The target is a DUF2249 domain-containing protein.

Target sequence: MTDIAETRPHIDVRLIPPPERHPRIFGMLHALPPGAAMLITSDHDPRPLQYHLQSNFSGLFGWEYLEQGPEVWRVAIERLNAAAAVGADTGSNCGCGCGGAH

Starting antibody Fv, with the heavy chain (HC) and light chain (LC) each numbered sequentially: VH: QVQLQQSGPELVKPGASVKMSCKASGYTFTDFWLGWVKQRTGQGLEWIGEIAPEDGSTYYNEKFKDKATLTADKSSNTAYMQLSSLTSEDSAVYFCARLNFVPDLKGGYWGQGTTVTVSS VL: DIELTQSPASLSASVGETVTITCRASGNINNNLAWYQQKQGKSPQLLVYKASNLADGVPSRFSGSGSGTQYSLKINSLQPEDFGSYYCQHLSLLMRITFGGGTKLEIK

Backbone model:
Amino acid sequence: MTDIAETRPHIDVRLIPPPERHPRIFGMLHALPPGAAMLITSDHDPRPLQYHLQSNFSGLFGWEYLEQGPEVWRVAIERLNAAAAVGADTGSNCGCGCGGAH
Amino acid sequence: QVQLQQSGPELVKPGASVKMSCKASGYTFTDFWLGWVKQRTGQGLEWIGEIAPEDGSTYYNEKFKDKATLTADKSSNTAYMQLSSLTSEDSAVYFCARLNFVPDLKGGYWGQGTTVTVSS
Amino acid sequence: DIELTQSPASLSASVGETVTITCRASGNINNNLAWYQQKQGKSPQLLVYKASNLADGVPSRFSGSGSGTQYSLKINSLQPEDFGSYYCQHLSLLMRITFGGGTKLEIK
Repeated sequence: MTDIAETRPHIDVRLIPPPERHPRIFGMLHALPPGAAMLITSDHDPRPLQYHLQSNFSGLFGWEYLEQGPEVWRVAIERLNAAAAVGADTGSNCGCGCGGAH
Repeated sequence: QVQLQQSGPELVKPGASVKMSCKASGYTFTDFWLGWVKQRTGQGLEWIGEIAPEDGSTYYNEKFKDKATLTADKSSNTAYMQLSSLTSEDSAVYFCARLNFVPDLKGGYWGQGTTVTVSS
Repeated sequence: DIELTQSPASLSASVGETVTITCRASGNINNNLAWYQQKQGKSPQLLVYKASNLADGVPSRFSGSGSGTQYSLKINSLQPEDFGSYYCQHLSLLMRITFGGGTKLEIK
């Protein structure tokens, strides 16, 4: 993979009913390996998601605006190569040889 | 200062629906998810779900996905929860709360609660 | 889903005593845990966030500790206003919120 933008998972929440958005976004975030990123396209600034990741899981995710409205917002979220101490919220089994971050 | 002001108590019949409100002030309503929590008399706290007011996105505890419906109105800074098909098990105090934390604004802000009494 | 097991369920203590309440998670929650105090008829009040940080205005006799799956709230030199119920809470990466079953702290 030589161009991250062409291979990164992408979700366009404008095409997704609101009750399905969070489950899909968090499913994709959970699946990101360290060093990988995903893209989100939205019709608004996704500030609640930004605050959740940057305040409660700082050091695990990077946040980069690629487009900042007013009609279209695009954000890249990178899974950082963070220490295993940040741990996944779903019962990460850090002691079983998985490398810490699941 | 952050305040979450909830609507008053509700006395309802089994099988009916009820809709309660949570009006937010002292912060930017669309910047934070707002959670809902159930507490029956003498019992613990039970998470119902959360809503992002900016776009109406929701996330429910599976136990409540067929019971509760969360909505929000950005123009009035008000979140709503509707409970359907009420039974005596739904008699409780219901809180709205900001339960996630940020560096400049600590989390843990709760409304005063709305008491729902389901009587036959 | 993460489950939180809080112990003890109830506790009797005298003013001036030191008590410890524990919260065990079913998996590693990496310090994403808060402690709340709830007095009868009132809303919960935040005491500790991120396992060990005291919320503003909380007396220093309260402290949180722990890591991984085991967390504790310690109250040194109990005061009359400390009696009530205590809850731990986890916020997951997946936006799920879990509460412990609670600990009722009563005056002996």

All structures and binding outcomes here come from computation, not from experiment.

The first design is HC E54R+S57R+T58N+P103L, and its predicted effect is strongly negative. In the starting baseline, HC Glu54 and Ser57 in CDR-H2 lie against the target's His44 and His22, while HC Thr58 and Pro103 only graze the surface. The new complex cannot be placed reliably. Arginines may be unwelcome near the target's Arg21 and Arg47, but no single change can be blamed.

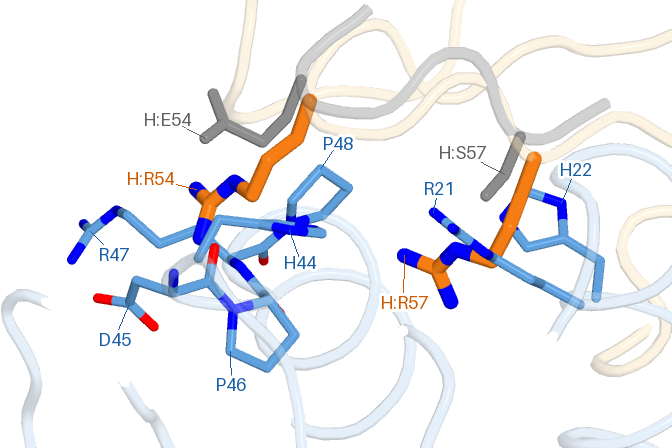
HC E54R+S57R laid onto the baseline pose near target Arg21, His22, His44 and Arg47, with old side chains gray, new ones orange and target residues blue. In every panel, a dashed line is a polar contact in that particular model; a bond that most other predictions lack is treated as absent in the text.

With HC D31T, computed binding goes down sharply. HC Asp31 in CDR-H1 forms a salt bridge with the target's Arg47 and rests against its Tyr51. Neutral threonine keeps only the Tyr51 contact, so the charge pair probably matters. Across the interface, LC Ser92 and Leu93 also lose their backbone hydrogen bonds to target His52.

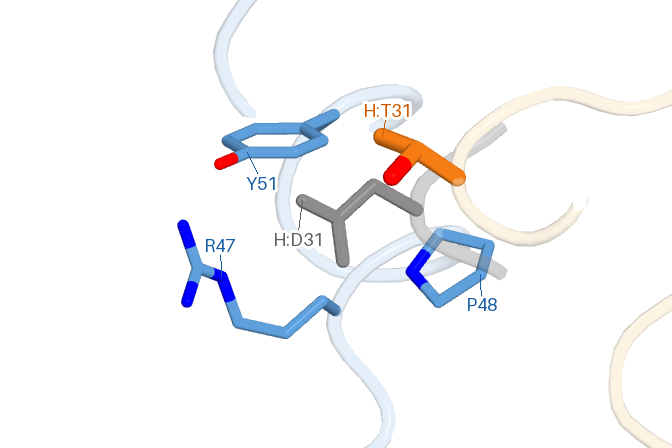
HC D31T with target Arg47, Pro48 and Tyr51.

LC G27K+S92L is a much poorer predicted binder. LC position 27 makes no lasting contact as either residue. In CDR-L3, LC Ser92 has a backbone hydrogen bond to target His52, whereas leucine merely brushes target Phe57. LC Leu93 loses its own bond to His52, and LC Asn32 leaves Phe57, suggesting that the bulkier residue unsettles the loop.

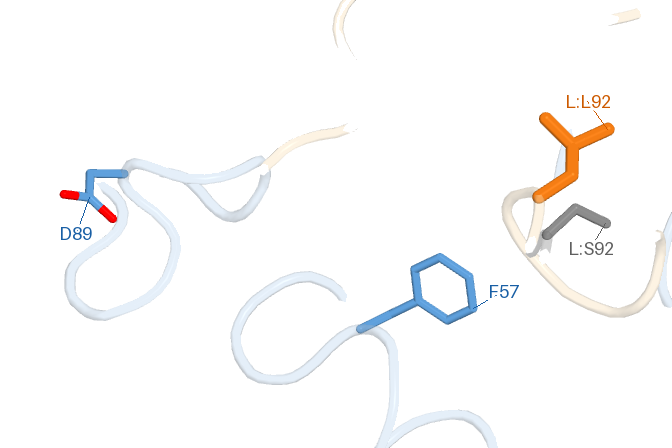
LC S92L with target Phe57 and Asp89.

For HC E54D + LC M95G, predicted binding is improved, and this design becomes the baseline. The shorter HC Asp54 keeps the charge and the contact with target His44, adds a hydrogen bond to it, and touches target Pro48. LC Gly95 gives up most of methionine's contact with target Phe26 and His52. A better-placed carboxylate is a plausible explanation, although the changes are not tested separately.

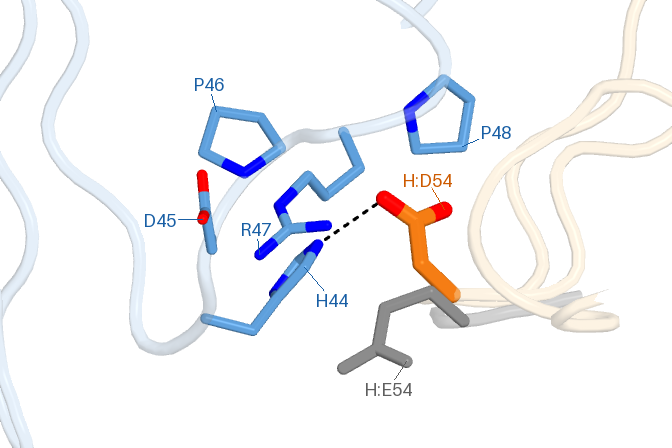
HC E54D with the target stretch from His44 to Pro48.

HC S57Y makes computed binding go down steeply. The serine only skims the target's Pro18 and Arg21, while tyrosine spreads over its Pro19, His22 and Pro23. However, the salt bridge between HC Asp55 and Arg21 disappears. The large ring seems to gain surface at the expense of a more useful interaction.

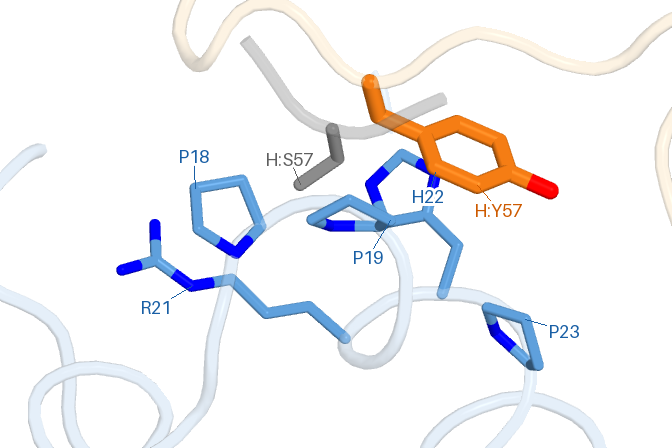
HC S57Y with target Pro18, Pro19, Arg21, His22 and Pro23.

The predicted effect of LC G95D is negative. Glycine at this CDR-L3 position hardly reaches the target's His22 and His52, whereas aspartate sits against its Phe26. The pose shifts, and LC Leu93 loses its backbone hydrogen bond to His52. A carboxylate is probably costly to bury against an aromatic ring.

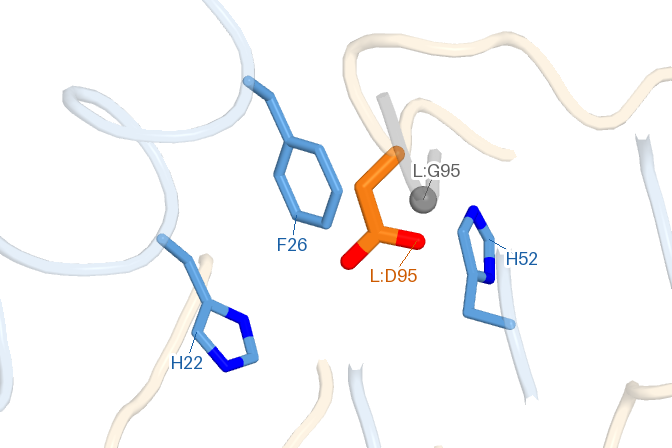
LC G95D with target His22, Phe26 and His52.

With HC D31N + LC S92M, predicted binding is greatly reduced. No dependable pose emerges, so the new contacts are unknown. Asparagine resembles HC Asp31 in shape but lacks the charge for a salt bridge with target Arg47, which echoes D31T. The methionine may also contribute, replacing a small serine that by now only lightly touches target His52 and Phe57.

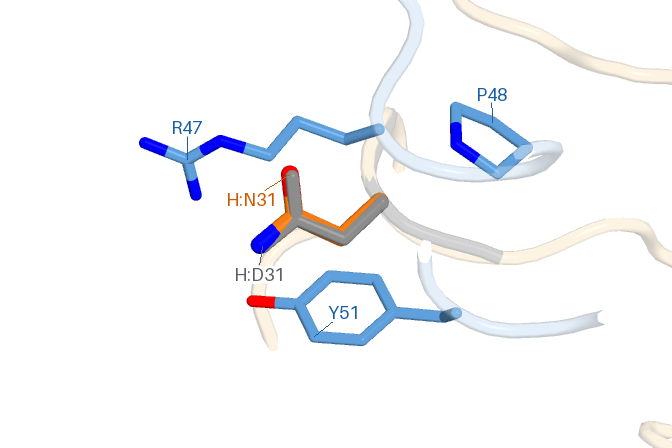
HC D31N laid onto the baseline pose near target Arg47, Pro48 and Tyr51.

HC V102P + LC G95M leaves predicted binding essentially unchanged, and the baseline stays. The restored LC Met95 again contacts target Phe26 and His52. In CDR-H3, proline loses most of HC Val102's contact with target Tyr51 and Ser55. The pose moves, and HC Trp33 parts from Phe26 and His52, so gains and losses may cancel.

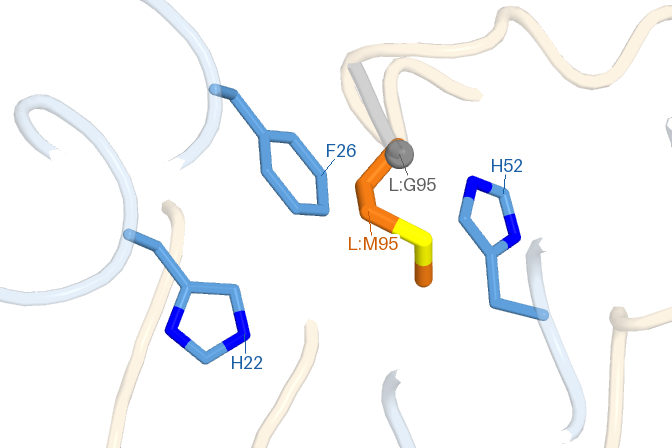
LC G95M with target His22, Phe26 and His52.

HC D55G is a poorer predicted binder. HC Asp55 forms a salt bridge with target Arg21 and lies against target His44, while glycine offers only a backbone hydrogen bond to Arg21. HC Ser57 also hydrogen-bonds to the arginine, but these neutral partners apparently do not make up for the acidic side chain.

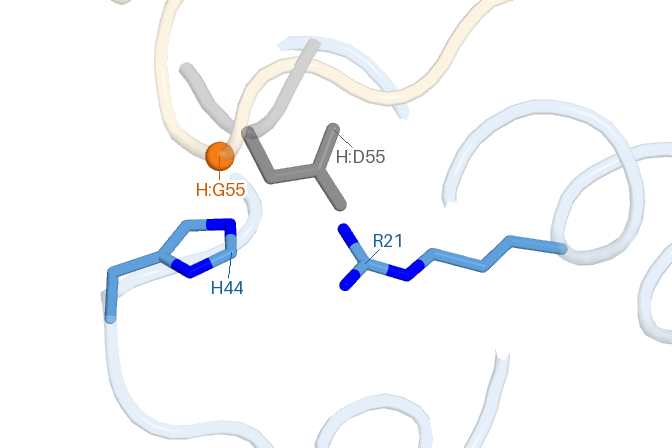
HC D55G with target Arg21 and His44.

For HC F32N+D55R+F101T + LC L93A, the predicted effect is heavily negative. The complex has no trustworthy pose. In the baseline, HC Phe32 meets target Tyr51, HC Asp55 pairs with target Arg21, the HC Phe101 backbone bonds to target Asn56, and LC Leu93 covers target Phe57 and Phe61. Removing hydrophobic bulk and setting arginine opposite arginine could both hurt, but their shares cannot be separated.

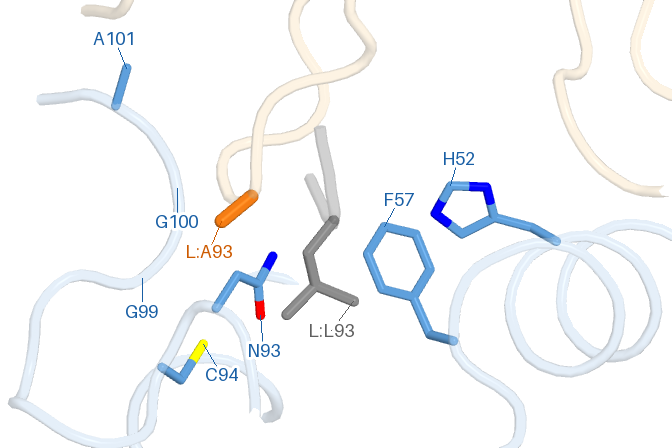
LC L93A laid onto the baseline pose, with target residues including His52 and Phe57.

With HC W33F, computed binding goes up, and the change enters the baseline. HC Trp33 in CDR-H1 sits among the target's His22, Phe26, Pro48 and His52. Phenylalanine keeps these neighbors and also reaches target Leu49. The pose shifts, bringing HC Ala52 against Pro48 and HC Ser57 against target Arg21 and His22. The smaller ring may let the heavy chain seat more closely, outweighing lost light-chain contacts that include hydrogen bonds to target His52 and Asn56.

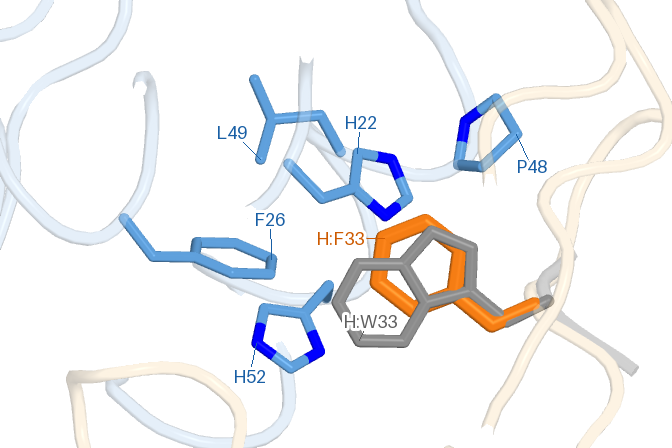
HC W33F with target His22, Phe26, Pro48, Leu49 and His52.

HC S57A+L99F+V102D+D104E is a better predicted binder, and all four changes are carried forward. HC Ala57 meets target Arg21 and His22 just as serine does. In CDR-H3, HC Phe99 newly grazes target Asn56, HC Asp102 touches target Ser55 less than valine does, and HC position 104 still has no stable contact. These contacts do not explain the gain.

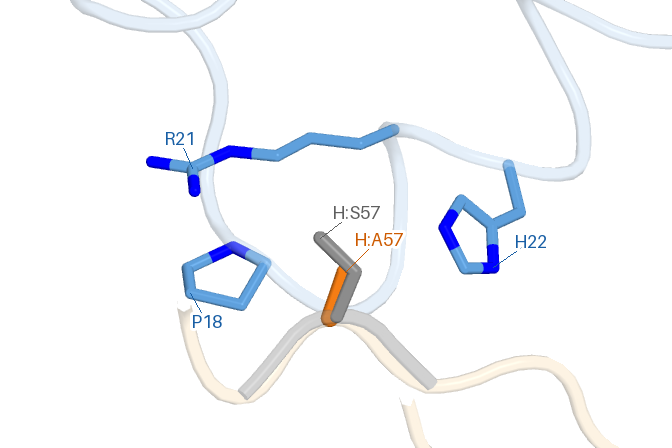
HC S57A near target Pro18, Arg21 and His22, with the old binder laid onto the new pose.

With LC S92Y, predicted binding is reduced. Tyrosine, like serine, makes only glancing contact with target Phe57. Next to it, LC Leu93 loses target His30, while LC Leu94 gains target Phe26. The extra bulk appears to rearrange CDR-L3 without finding a useful partner of its own.

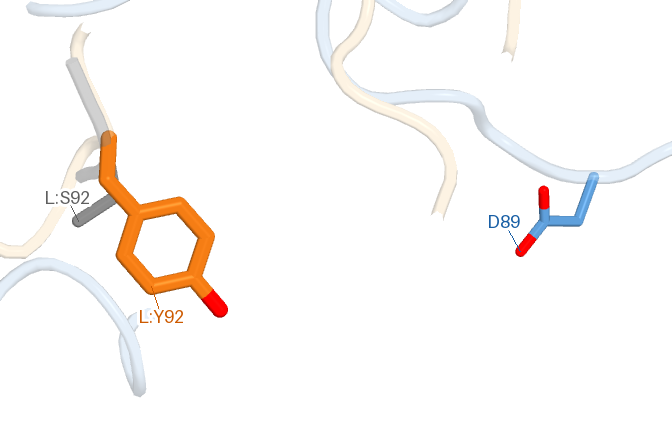
LC S92Y with target Asp89.

HC D54K has a strongly negative predicted effect. HC Asp54 hydrogen-bonds to target His44 and nestles against target Pro48, but with lysine the complex can no longer be modelled with confidence. A long, positive side chain likely suits this spot near target Arg47 poorly, consistent with the earlier design containing E54R.

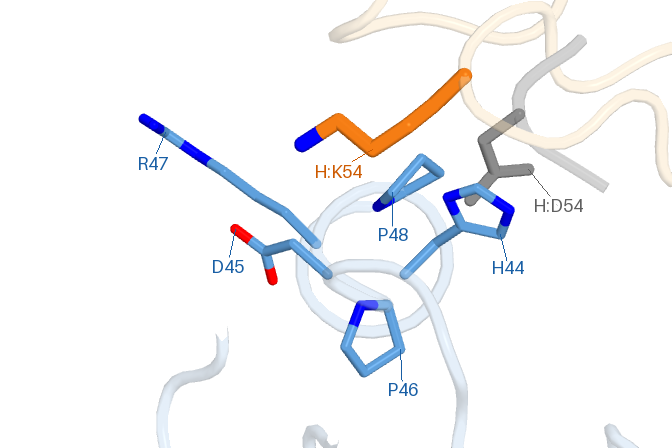
HC D54K with the target stretch from His44 to Pro48.

For HC F32M+D54A+N100Q + LC S92D, computed binding goes far down. HC Ala54 still touches target His44 but loses the hydrogen bond and the contact with target Pro48. HC Met32 retains target Tyr51, HC Gln100 trades asparagine's hydrogen bond to target Ser55 for one to the Pro48 backbone, and LC Asp92 stays peripheral. As the pose shifts, HC Phe33 leaves target His52 and LC Lys50 loses its bond to target Ser58. Removing Asp54 is a likely contributor, though it is not isolated here.

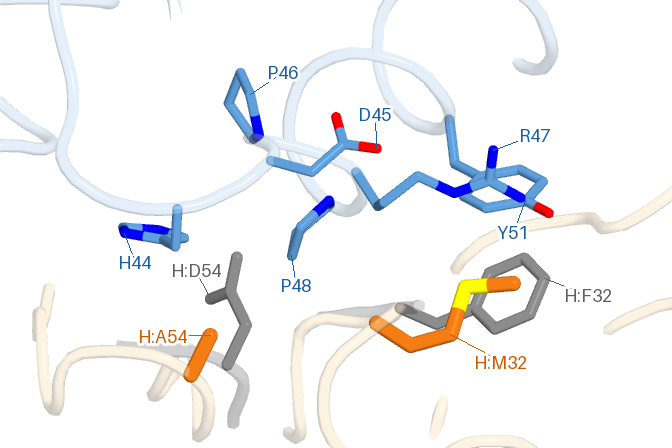
HC D54A and F32M with target His44, Pro48 and Tyr51.

HC D31S+F32Y+D55E+A57T is a far poorer predicted binder. HC Tyr32 and Thr57 keep their predecessors' contacts, and HC Glu55 preserves the salt bridge to target Arg21 while adding a hydrogen bond to target His44. The evident loss is at HC Ser31, which touches target Tyr51 but no longer pairs with target Arg47. That fits the other replacements of Asp31, although the accompanying changes may contribute.

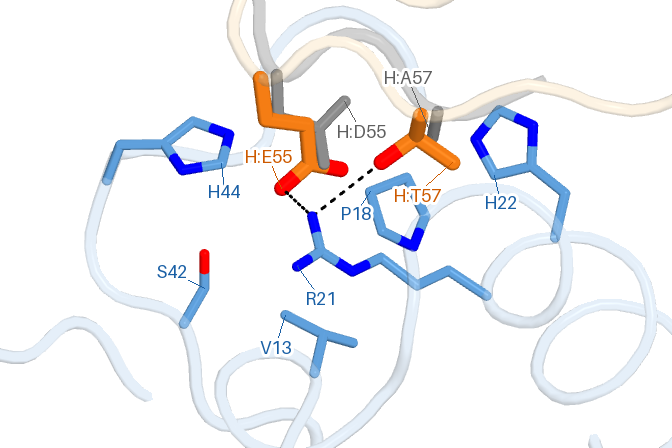
HC D55E+A57T with target Pro18, Arg21, His22 and His44.

The best design overall carries HC W33F+E54D+S57A+L99F+V102D+D104E + LC M95G. It is a much better predicted binder than the starting Fv, and its interface is modelled with confidence.

Final sequence: VH: QVQLQQSGPELVKPGASVKMSCKASGYTFTDFFLGWVKQRTGQGLEWIGEIAPDDGATYYNEKFKDKATLTADKSSNTAYMQLSSLTSEDSAVYFCARFNFDPELKGGYWGQGTTVTVSS VL: DIELTQSPASLSASVGETVTITCRASGNINNNLAWYQQKQGKSPQLLVYKASNLADGVPSRFSGSGSGTQYSLKINSLQPEDFGSYYCQHLSLLGRITFGGGTKLEIK

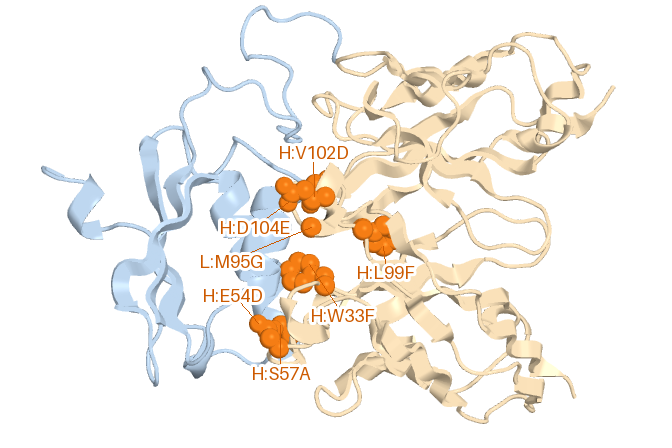
The final complex, with the target pale blue, the binder pale orange and side chains that differ from the start as orange spheres.

The predictions favor acidic side chains facing the target's basic and histidine residues: HC Asp31 for Arg47, HC Asp55 for Arg21 and HC Asp54 for His44. They also favor a compact aromatic, with phenylalanine preferred to tryptophan, at HC position 33 among the target's His22, Phe26, Pro48, Leu49 and His52.

Further hydrophobic contact in the final model comes from HC Phe32 on target Tyr51, HC Tyr59 on target His22, Pro23 and Phe26, and LC Leu91, Leu93 and Leu94 across the target patch that includes His30, Phe57 and Phe61. HC Asn100, the HC Phe101 backbone and LC Lys50 supply hydrogen bonds around target Ser55 to Ser58. The individual value of these positions is not established.

Small residues are favored at HC position 57 and LC position 92. The predictions argue against neutralizing HC Asp31 or Asp55, placing a positive charge at HC position 54, setting aspartate against target Phe26 at LC position 95, and adding bulk that displaces a neighbor's contacts.